Client: The site I'm looking at has a phenylalanine on one of the target's helices, with a tyrosine one turn away. The target is a bacterial GAF domain-containing protein, and the binder is a 71-residue minibinder.

Target sequence: MPKNSSSDMTDPLDSQIATLCGRVEALVPGCRAGVCIASADHTKLERSVFPNLPPTFQQAIKELPMGPPYIGCCTAAMQGNQIITVHDLEKESRFSDLFIATCLSHGIRSLRSRPVYGRAEAAIGTFVMGYGEPSDDQRFDLPYIDFAADAVGAMLQRELDRTRGPLSSH

Starting binder: MSKKKIKALRDFLDFLRDLIDEMEEDGDDSKEFKRLIEAYEELKEILKKEEEKDDENKDDDDEDEDEEEDD

Backbone model:
């Protein structure tokens, strides 16, 4: 059974993230929500969950480097500790062609990537919302995004504590 | 449409509640847990306001349902 992919629903963290994203998508019709997770050494994207994008999307962004010469929206958001908004990916010039093509080929034309935090100052991932058309700031300036990002930060920190254990729990 | 959004807000609030309950059972008192509680309380207020807007259309003609279901 070679079906154990990174976005499968048997992983408790992936399942919980997918549920959160579904709740956001119900609040914001037309959006696709997801989470990107940085590797422990912050050198690459280790994992992503976008429940309403195909596994080819998650695979395309898996293990992308966190910095130059590759420049992606989520990696830039984490590296710069800043929210990144792209109103129209067809007019975007800040990011690598690979990133832009990957988003456009999967039906994402505008997006916002928000870094999420646990206990440390460094971002541990991003919460992402995307739309299939160009969007202005008002389609992203929603209080639900802040709440979702807080939930993601808590969920990711709990997973770090579970898998790394000795960092600080006791 | 408004009712769909209220249901979606309620479902999101329930998700946050479930996560908070898990963290409380673990004895979590971290700053990320406290931020989550603040988010939960703010979402509750947003839901209350949306339910109050829905209530301005519930003057005489909402739950009384005297017009149809019972009779």
């Amino acid at each position: 059974m070679p079906k154990n992919s990174s976005s499968d629903m048997t992983d408790p963290l992936d399942s919980q993230i997918a549920t959160l994203c579904g709740r956001v998508e119900a609040l914001v019709p037309g959006c696709r929500a997801g989470v990107c997770i940085a590797s422990a050494d912050h050198t690459k994207l280790e994992r992503s969950v976008f429940p309403n994008l195909p596994p080819t999307f998650q695979q395309a962004i898996k293990e992308l480097p966190m910095g130059p010469p590759y420049i992606g929206c989520c990696t830039a958001a984490m590296q710069g500790n800043q929210i990144i908004t792209v109103h129209d990916l067809e007019k975007e010039s800040r990011f690598s062609d690979l990133f832009i093509a990957t988003c456009l080929s999967h039906g994402i034309r505008s997006l916002r990537s928000r870094p999420v935090y646990g206990r440390a100052e460094a971002a541990i991932g991003t919460f992402v919302m995307g739309y299939g058309e160009p969007s202005d700031d008002q389609r992203f300036d929603l209080p639900y995004i802040d709440f979702a990002a807080d939930a993601v930060g808590a969920m990711l920190q709990r997973e770090l504590d579970r898998t790394r254990g000795p960092l600080s729990s006791h | 449409m408004s009712k769909k959004k209220i249901k979606a807000l309620r479902d999101f609030l329930d998700f946050l509640r479930d996560l908070i309950d898990e963290m409380e059972e673990d004895g979590d008192d971290s700053k990320e847990f406290k931020r989550l509680i603040e988010a939960y309380e703010e979402l509750k207020e947003i839901l209350k306001k949306e339910e109050e807007k829905d209530d301005e259309n519930k003057d005489d003609d909402d739950e009384d349902e005297d017009e149809e279901e019972d009779d």

Consultant: That is target F147, beside Y144. The binder's second helix runs along F147, while its first crosses target L20, R23 and L27 and reaches R158. All structures and binding effects here are model predictions, not experimental findings. Each step is compared with the parent, the best design so far. Replacements are always in the binder, and the residues they touch are the target's.

Client: Binder A8 rests against A26 and L27, L9 against L27 and Y144, and I46 against P143 and F147, while D26 forms a salt bridge with R158. Weaker or stronger with A8G, L9I, D26W and I46K?

Consultant: Predicted to be much weaker. No reliable bound arrangement emerges. Losing a salt bridge, loosening a helix with glycine and putting charge against F147 could each contribute.

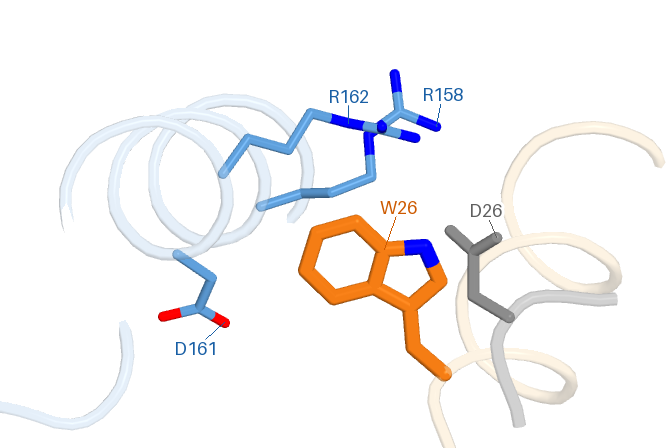
D26W near target R158, D161 and R162, with the old side chain gray, the new one orange and target residues blue. The close-ups each come from a single predicted structure, whose polar contacts are dashed; some don't hold up in repeat predictions, and the text doesn't count them.

Client: Binder D11 hydrogen-bonds through its backbone to R23, and A39 touches F147. With A8 and L9 again by L27, do A8L, L9F, D11E and A39I improve binding?

Consultant: No, predicted binding is far worse. L8 and F9 keep the same neighbours, E11 loses the hydrogen bond, and I39 adds D150. Binder F12 loses F147, so the extra bulk may be propping the surfaces apart.

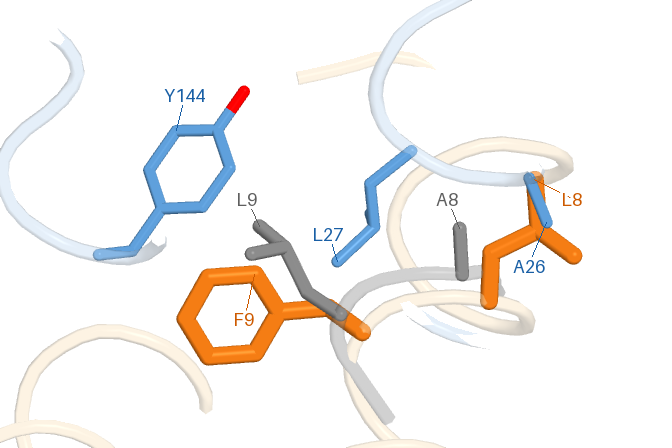
A8L and L9F with target A26, L27 and Y144.

Client: Does the binder do better with just D11V, at the residue bonded to R23?

Consultant: No, worse in the prediction. Valine touches R23, but the backbone hydrogen bond goes. Aspartate's charge probably suits the neighbouring arginine, and valine is also a mediocre helix former.

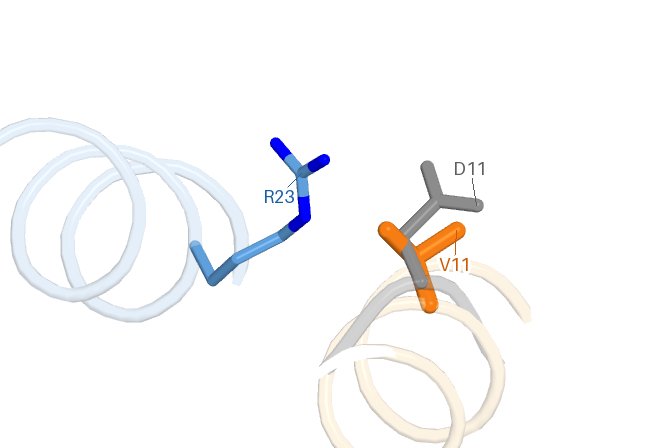
D11V beside target R23.

Client: Binder K5 hydrogen-bonds to Y144, E22 pairs with Q16 and R158, K31 bonds to the R119 backbone, and E42 touches F147. How would K5V, E22D, K31G and E42R change the interaction?

Consultant: They are expected to weaken it. V5 only grazes L27, D22 hardly reaches R158, and G31 has no lasting partner, though R42 still meets F147. The lost polar links are the likely cost.

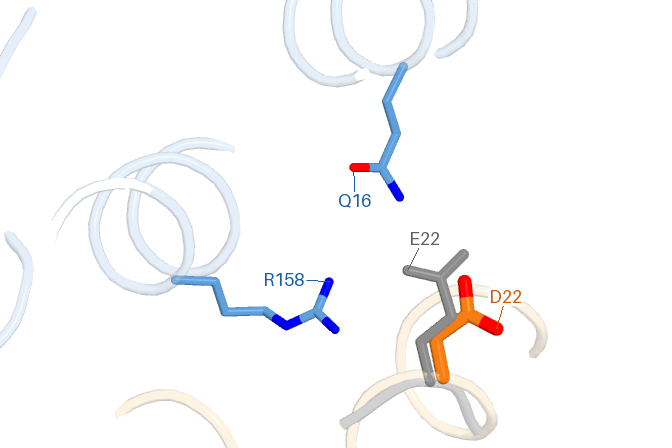
E22D with target Q16 and R158.

Client: Suppose K5G, D11F, S30H and E42D are present, where the old residues meet Y144, R23, R119 (faintly) and F147 respectively. Is it a poorer binder?

Consultant: Yes, a far poorer one by prediction. G5 loses the Y144 bond and H30 leaves the target. F11 keeps the backbone bond to R23 and D42 stays on F147. Removing the negative charge beside R23 may matter again, but this step doesn't isolate it.

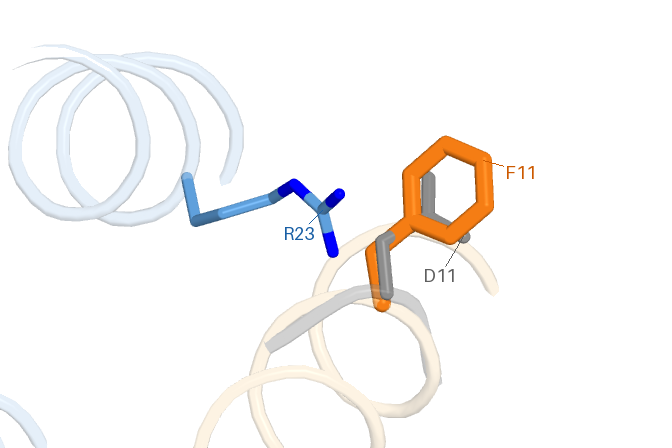
D11F beside target R23.

Client: Binder D26 has that salt bridge to R158. Should I worry about D26E?

Consultant: No, it seems to leave predicted binding about where it is. The longer acid pairs with R162 instead, apparently an even trade. The starting design remains the parent.

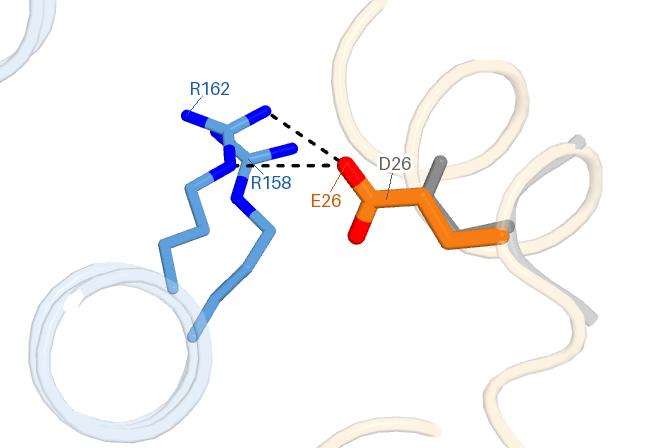
D26E with target R158 and R162.

Client: Binder F15 lies among Q16, T19, L20 and M155. Weaker or stronger with F15W?

Consultant: Much weaker, as modelled. Tryptophan keeps those neighbours and adds R23, but binder F12 loses F147, L19 loses A151 and M23 loses R158. The larger ring probably acts as a wedge, gaining contact locally while lifting its neighbours off.

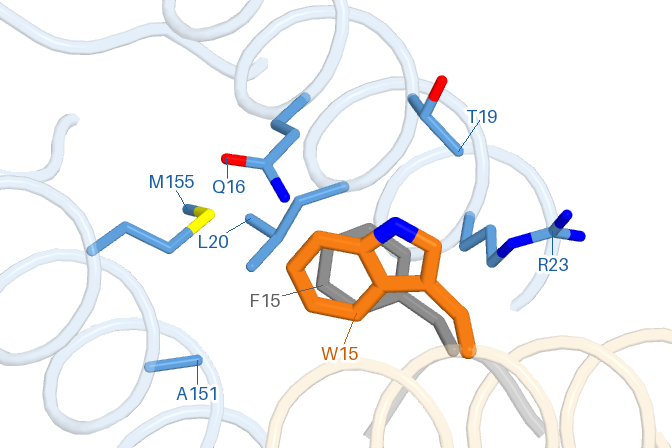
F15W among target Q16, T19, L20, R23, A151 and M155.

Client: Binder L19 covers A151 and M155, D11 meets R23, K31 meets R119 and A39 meets F147. Do D11L, L19R, K31E and A39S help?

Consultant: No, computed binding falls sharply, and the binder docks differently. R19 ends up near the like-charged R23, E31 has no steady partner, and L11 and S39 only brush the target. A charge replacing leucine on a nonpolar patch is a plausible cause.

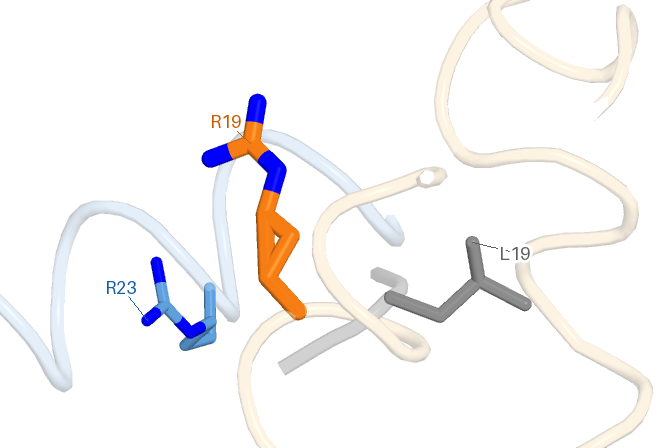
L19R near target R23, with the old binder laid onto the new pose.

Client: Binder L19 and L36 both touch A151, E22 holds Q16 and R158, and E42 sits by F147. Is binding better with L19D, E22D, L36K and E42D?

Consultant: No, it is predicted to be far worse, with no dependable placement. Burying charges where the leucines sit would probably cost more in lost water than the small, nonpolar A151 could repay.

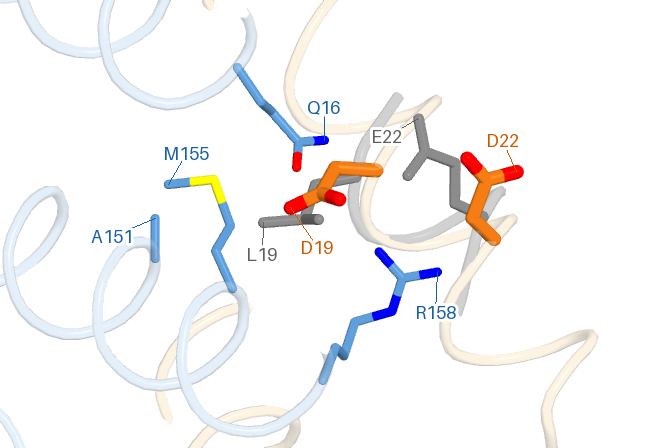
L19D and E22D with target Q16, A151, M155 and R158, the variant laid onto the earlier design's pose.

Client: Binder L19 covers A151 and M155, D26 pairs with R158, E32 with R119, and A39 touches F147. What would L19Y, D26P, E32N and A39I do?

Consultant: They would greatly weaken the modelled interaction. Y19 leaves A151 for Q16 and R158, and the salt bridges from binder positions 22, 26 and 32 vanish. I39 spreads onto D150 and A151 while binder F12 again loses F147. Crowding and lost charge pairing may both count.

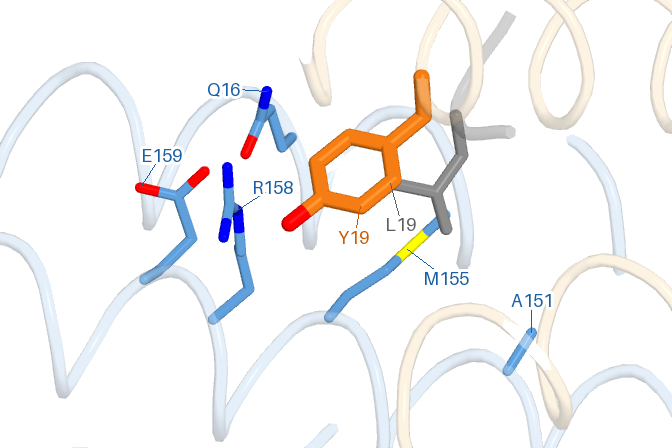
L19Y with target Q16, A151, M155, R158 and E159.

Client: Suppose A8D is present, where alanine touches A26 and L27. Does the binder get poorer?

Consultant: No, it is predicted to get better, and this becomes the parent. D8 has the same neighbours, so its own contacts don't explain the gain. Farther off, binder E32 settles against G118 and R119, and R35 trades D150 for a hydrogen bond to the Y117 backbone, suggesting a small reseating.

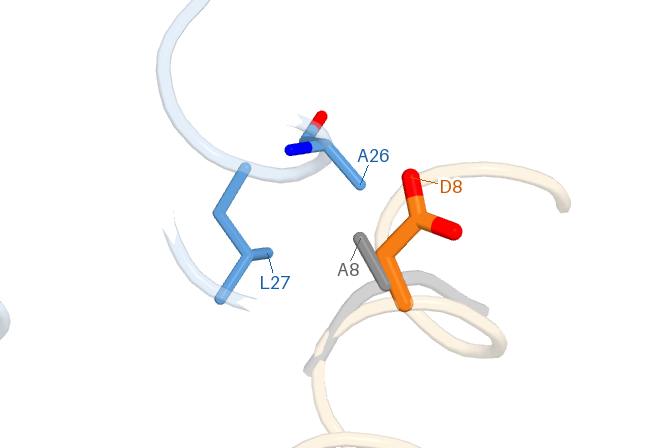
A8D beside target A26 and L27.

Client: In this parent, binder F12 is surrounded by L20, R23, V24, L27, Y144 and F147. Should F12K worry me?

Consultant: Yes, binding is predicted to worsen greatly. The binder shifts to another pose, with K12 touching only Y144. This largely hydrophobic pocket seems to need a broad, uncharged ring.

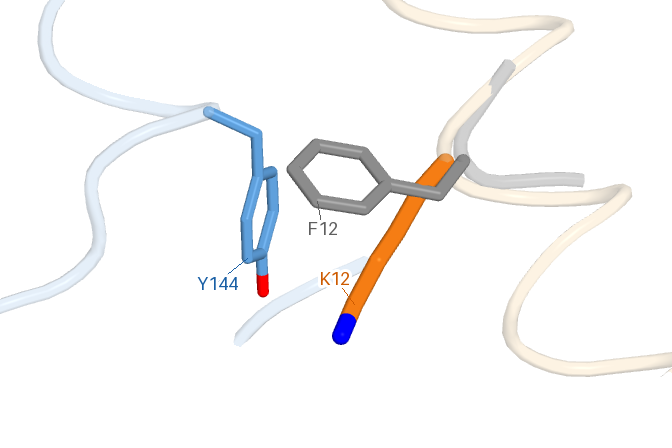
F12K by target Y144, with the old binder laid onto the new pose.

Client: Binder D11 bonds to R23, L16 grazes A151, E22 pairs with R158, and R35 bonds to the backbone of Y117 and G118. Weaker or stronger with D11S, L16R, E22A and R35K?

Consultant: Far weaker in the prediction, and no trustworthy complex forms. Acids facing target arginines are removed while a positive charge arrives near A151, and either could be responsible.

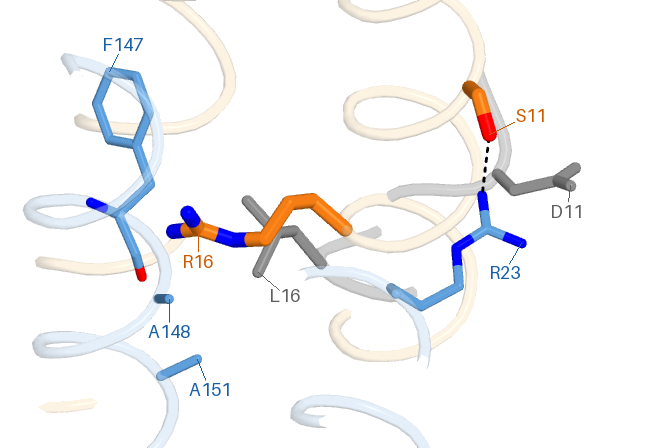
D11S and L16R with target R23, F147, A148 and A151.

Client: Binder D26 pairs with R158, K31 bonds to the R119 backbone, and A39 and E42 touch F147. Do D26E, K31P, A39S and E42Q raise binding?

Consultant: Yes, predicted binding goes up, and all of them join D8 in the new parent. E26 bridges both R158 and R162. S39 stays on F147 and hydrogen-bonds to D150, Q42 keeps F147, and P31 gives up R119. The added polar links may help, as may shedding an acid near target D146. D26E alone made little difference earlier, so no single replacement gets the credit.

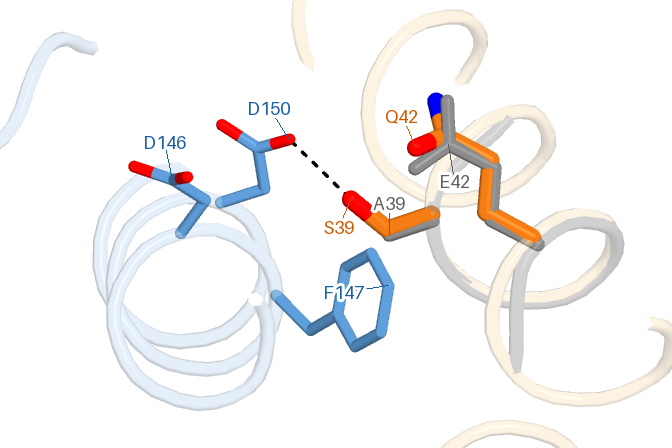
A39S and E42Q with target D146, F147 and D150.

Client: Binder D8 touches A26 and L27, L19 covers A151 and M155, R35 bonds to the Y117 and G118 backbone, and S39 to D150. Is binding better with D8N, L19I, R35K and S39D?

Consultant: No, the modelled binding is worse. N8 gains a bond to the A26 backbone and K35 a salt bridge to D150. But K35 gives up the loop, I19 loses A151, and D39 puts acid against acid at D150, which together probably outweigh the gains.

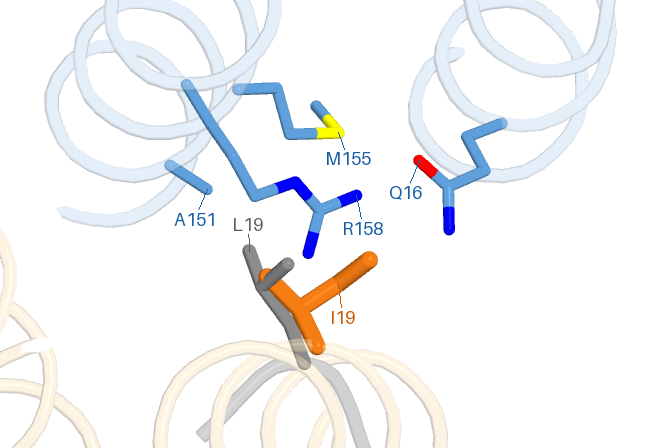
L19I with target Q16, A151, M155 and R158.

Client: Binder K5 now only skims L27 and Y144, E22 pairs with R158, E26 with R158 and R162, and R35 holds the Y117 and G118 backbone. How would K5Q, E22R, E26Q and R35Y change things?

Consultant: They would sharply weaken predicted binding, leaving no credible pose. Likely R158 and R162 lose their acidic partners and face an arginine instead, though losing R35 could matter too.

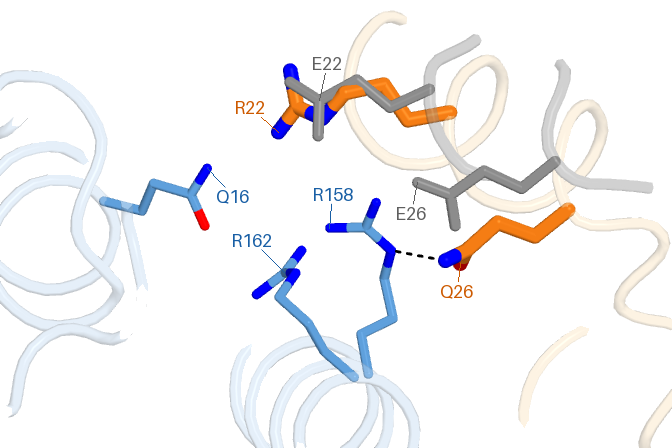
E26Q and E22R with target Q16, R158 and R162.

Client: Binder F12 fills its pocket, F15 lies over L20 and M155, M23 touches A154, and L43 meets Y144 and F147. Suppose F12Y, F15T, M23E and L43W are present. A poorer binder?

Consultant: Yes, predicted to be much poorer. Y12 bonds to the backbone of Y144 and A148, T15 to R23, E23 pairs with R158, and W43 adds P143. Yet position 15 leaves M155, binder L19 loses A151, and D11 loses its R23 bond. The new polar links apparently cannot make up for the disturbed hydrophobic fit.

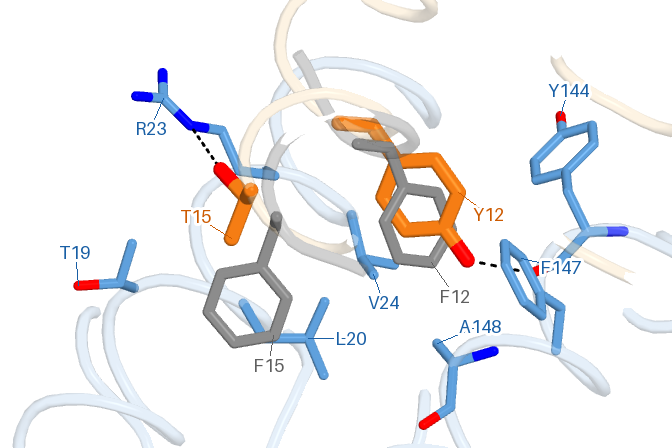
F12Y and F15T with target T19, L20, R23, V24, Y144, F147 and A148.

Client: Which design comes out best, and what does this target want?

Consultant: The best predicted binder carries A8D, D26E, K31P, A39S and E42Q, and its interface is modelled with confidence.

Final binder: MSKKKIKDLRDFLDFLRDLIDEMEEEGDDSPEFKRLIESYEQLKEILKKEEEKDDENKDDDDEDEDEEEDD

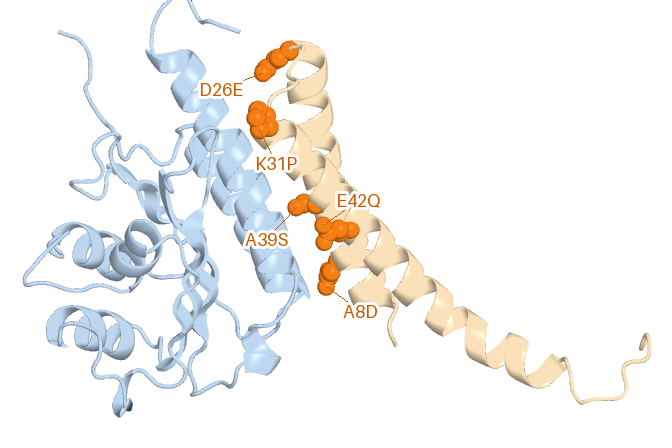
The whole final complex, target pale blue and binder pale orange, with side chains that differ from the start as orange spheres.

Consultant: The predictions favor a closely fitted hydrophobic centre. Binder F12 fills the pocket between target L20, L27, Y144 and F147, F15 covers L20 and M155, L19 and L36 cover A151, and L9, L43 and I46 line the stretch by Y144 and F147. Lysine at 12 and tryptophan at 15 each fail badly alone. Evidence for the others comes only from combined replacements or contacts.

Around that centre, they favor acids facing the target's arginines: binder D11 by R23, E22 and E26 by R158 and R162, and E32 by R119. They also favor aspartate at 8, for unclear reasons, and the best design has R35 on the loop backbone and a small hydrogen-bonding S39 by D150. Avoid charge or extra bulk in the centre, acid against D150, and positive charge facing R158, and don't assume that an added contact means a better fit.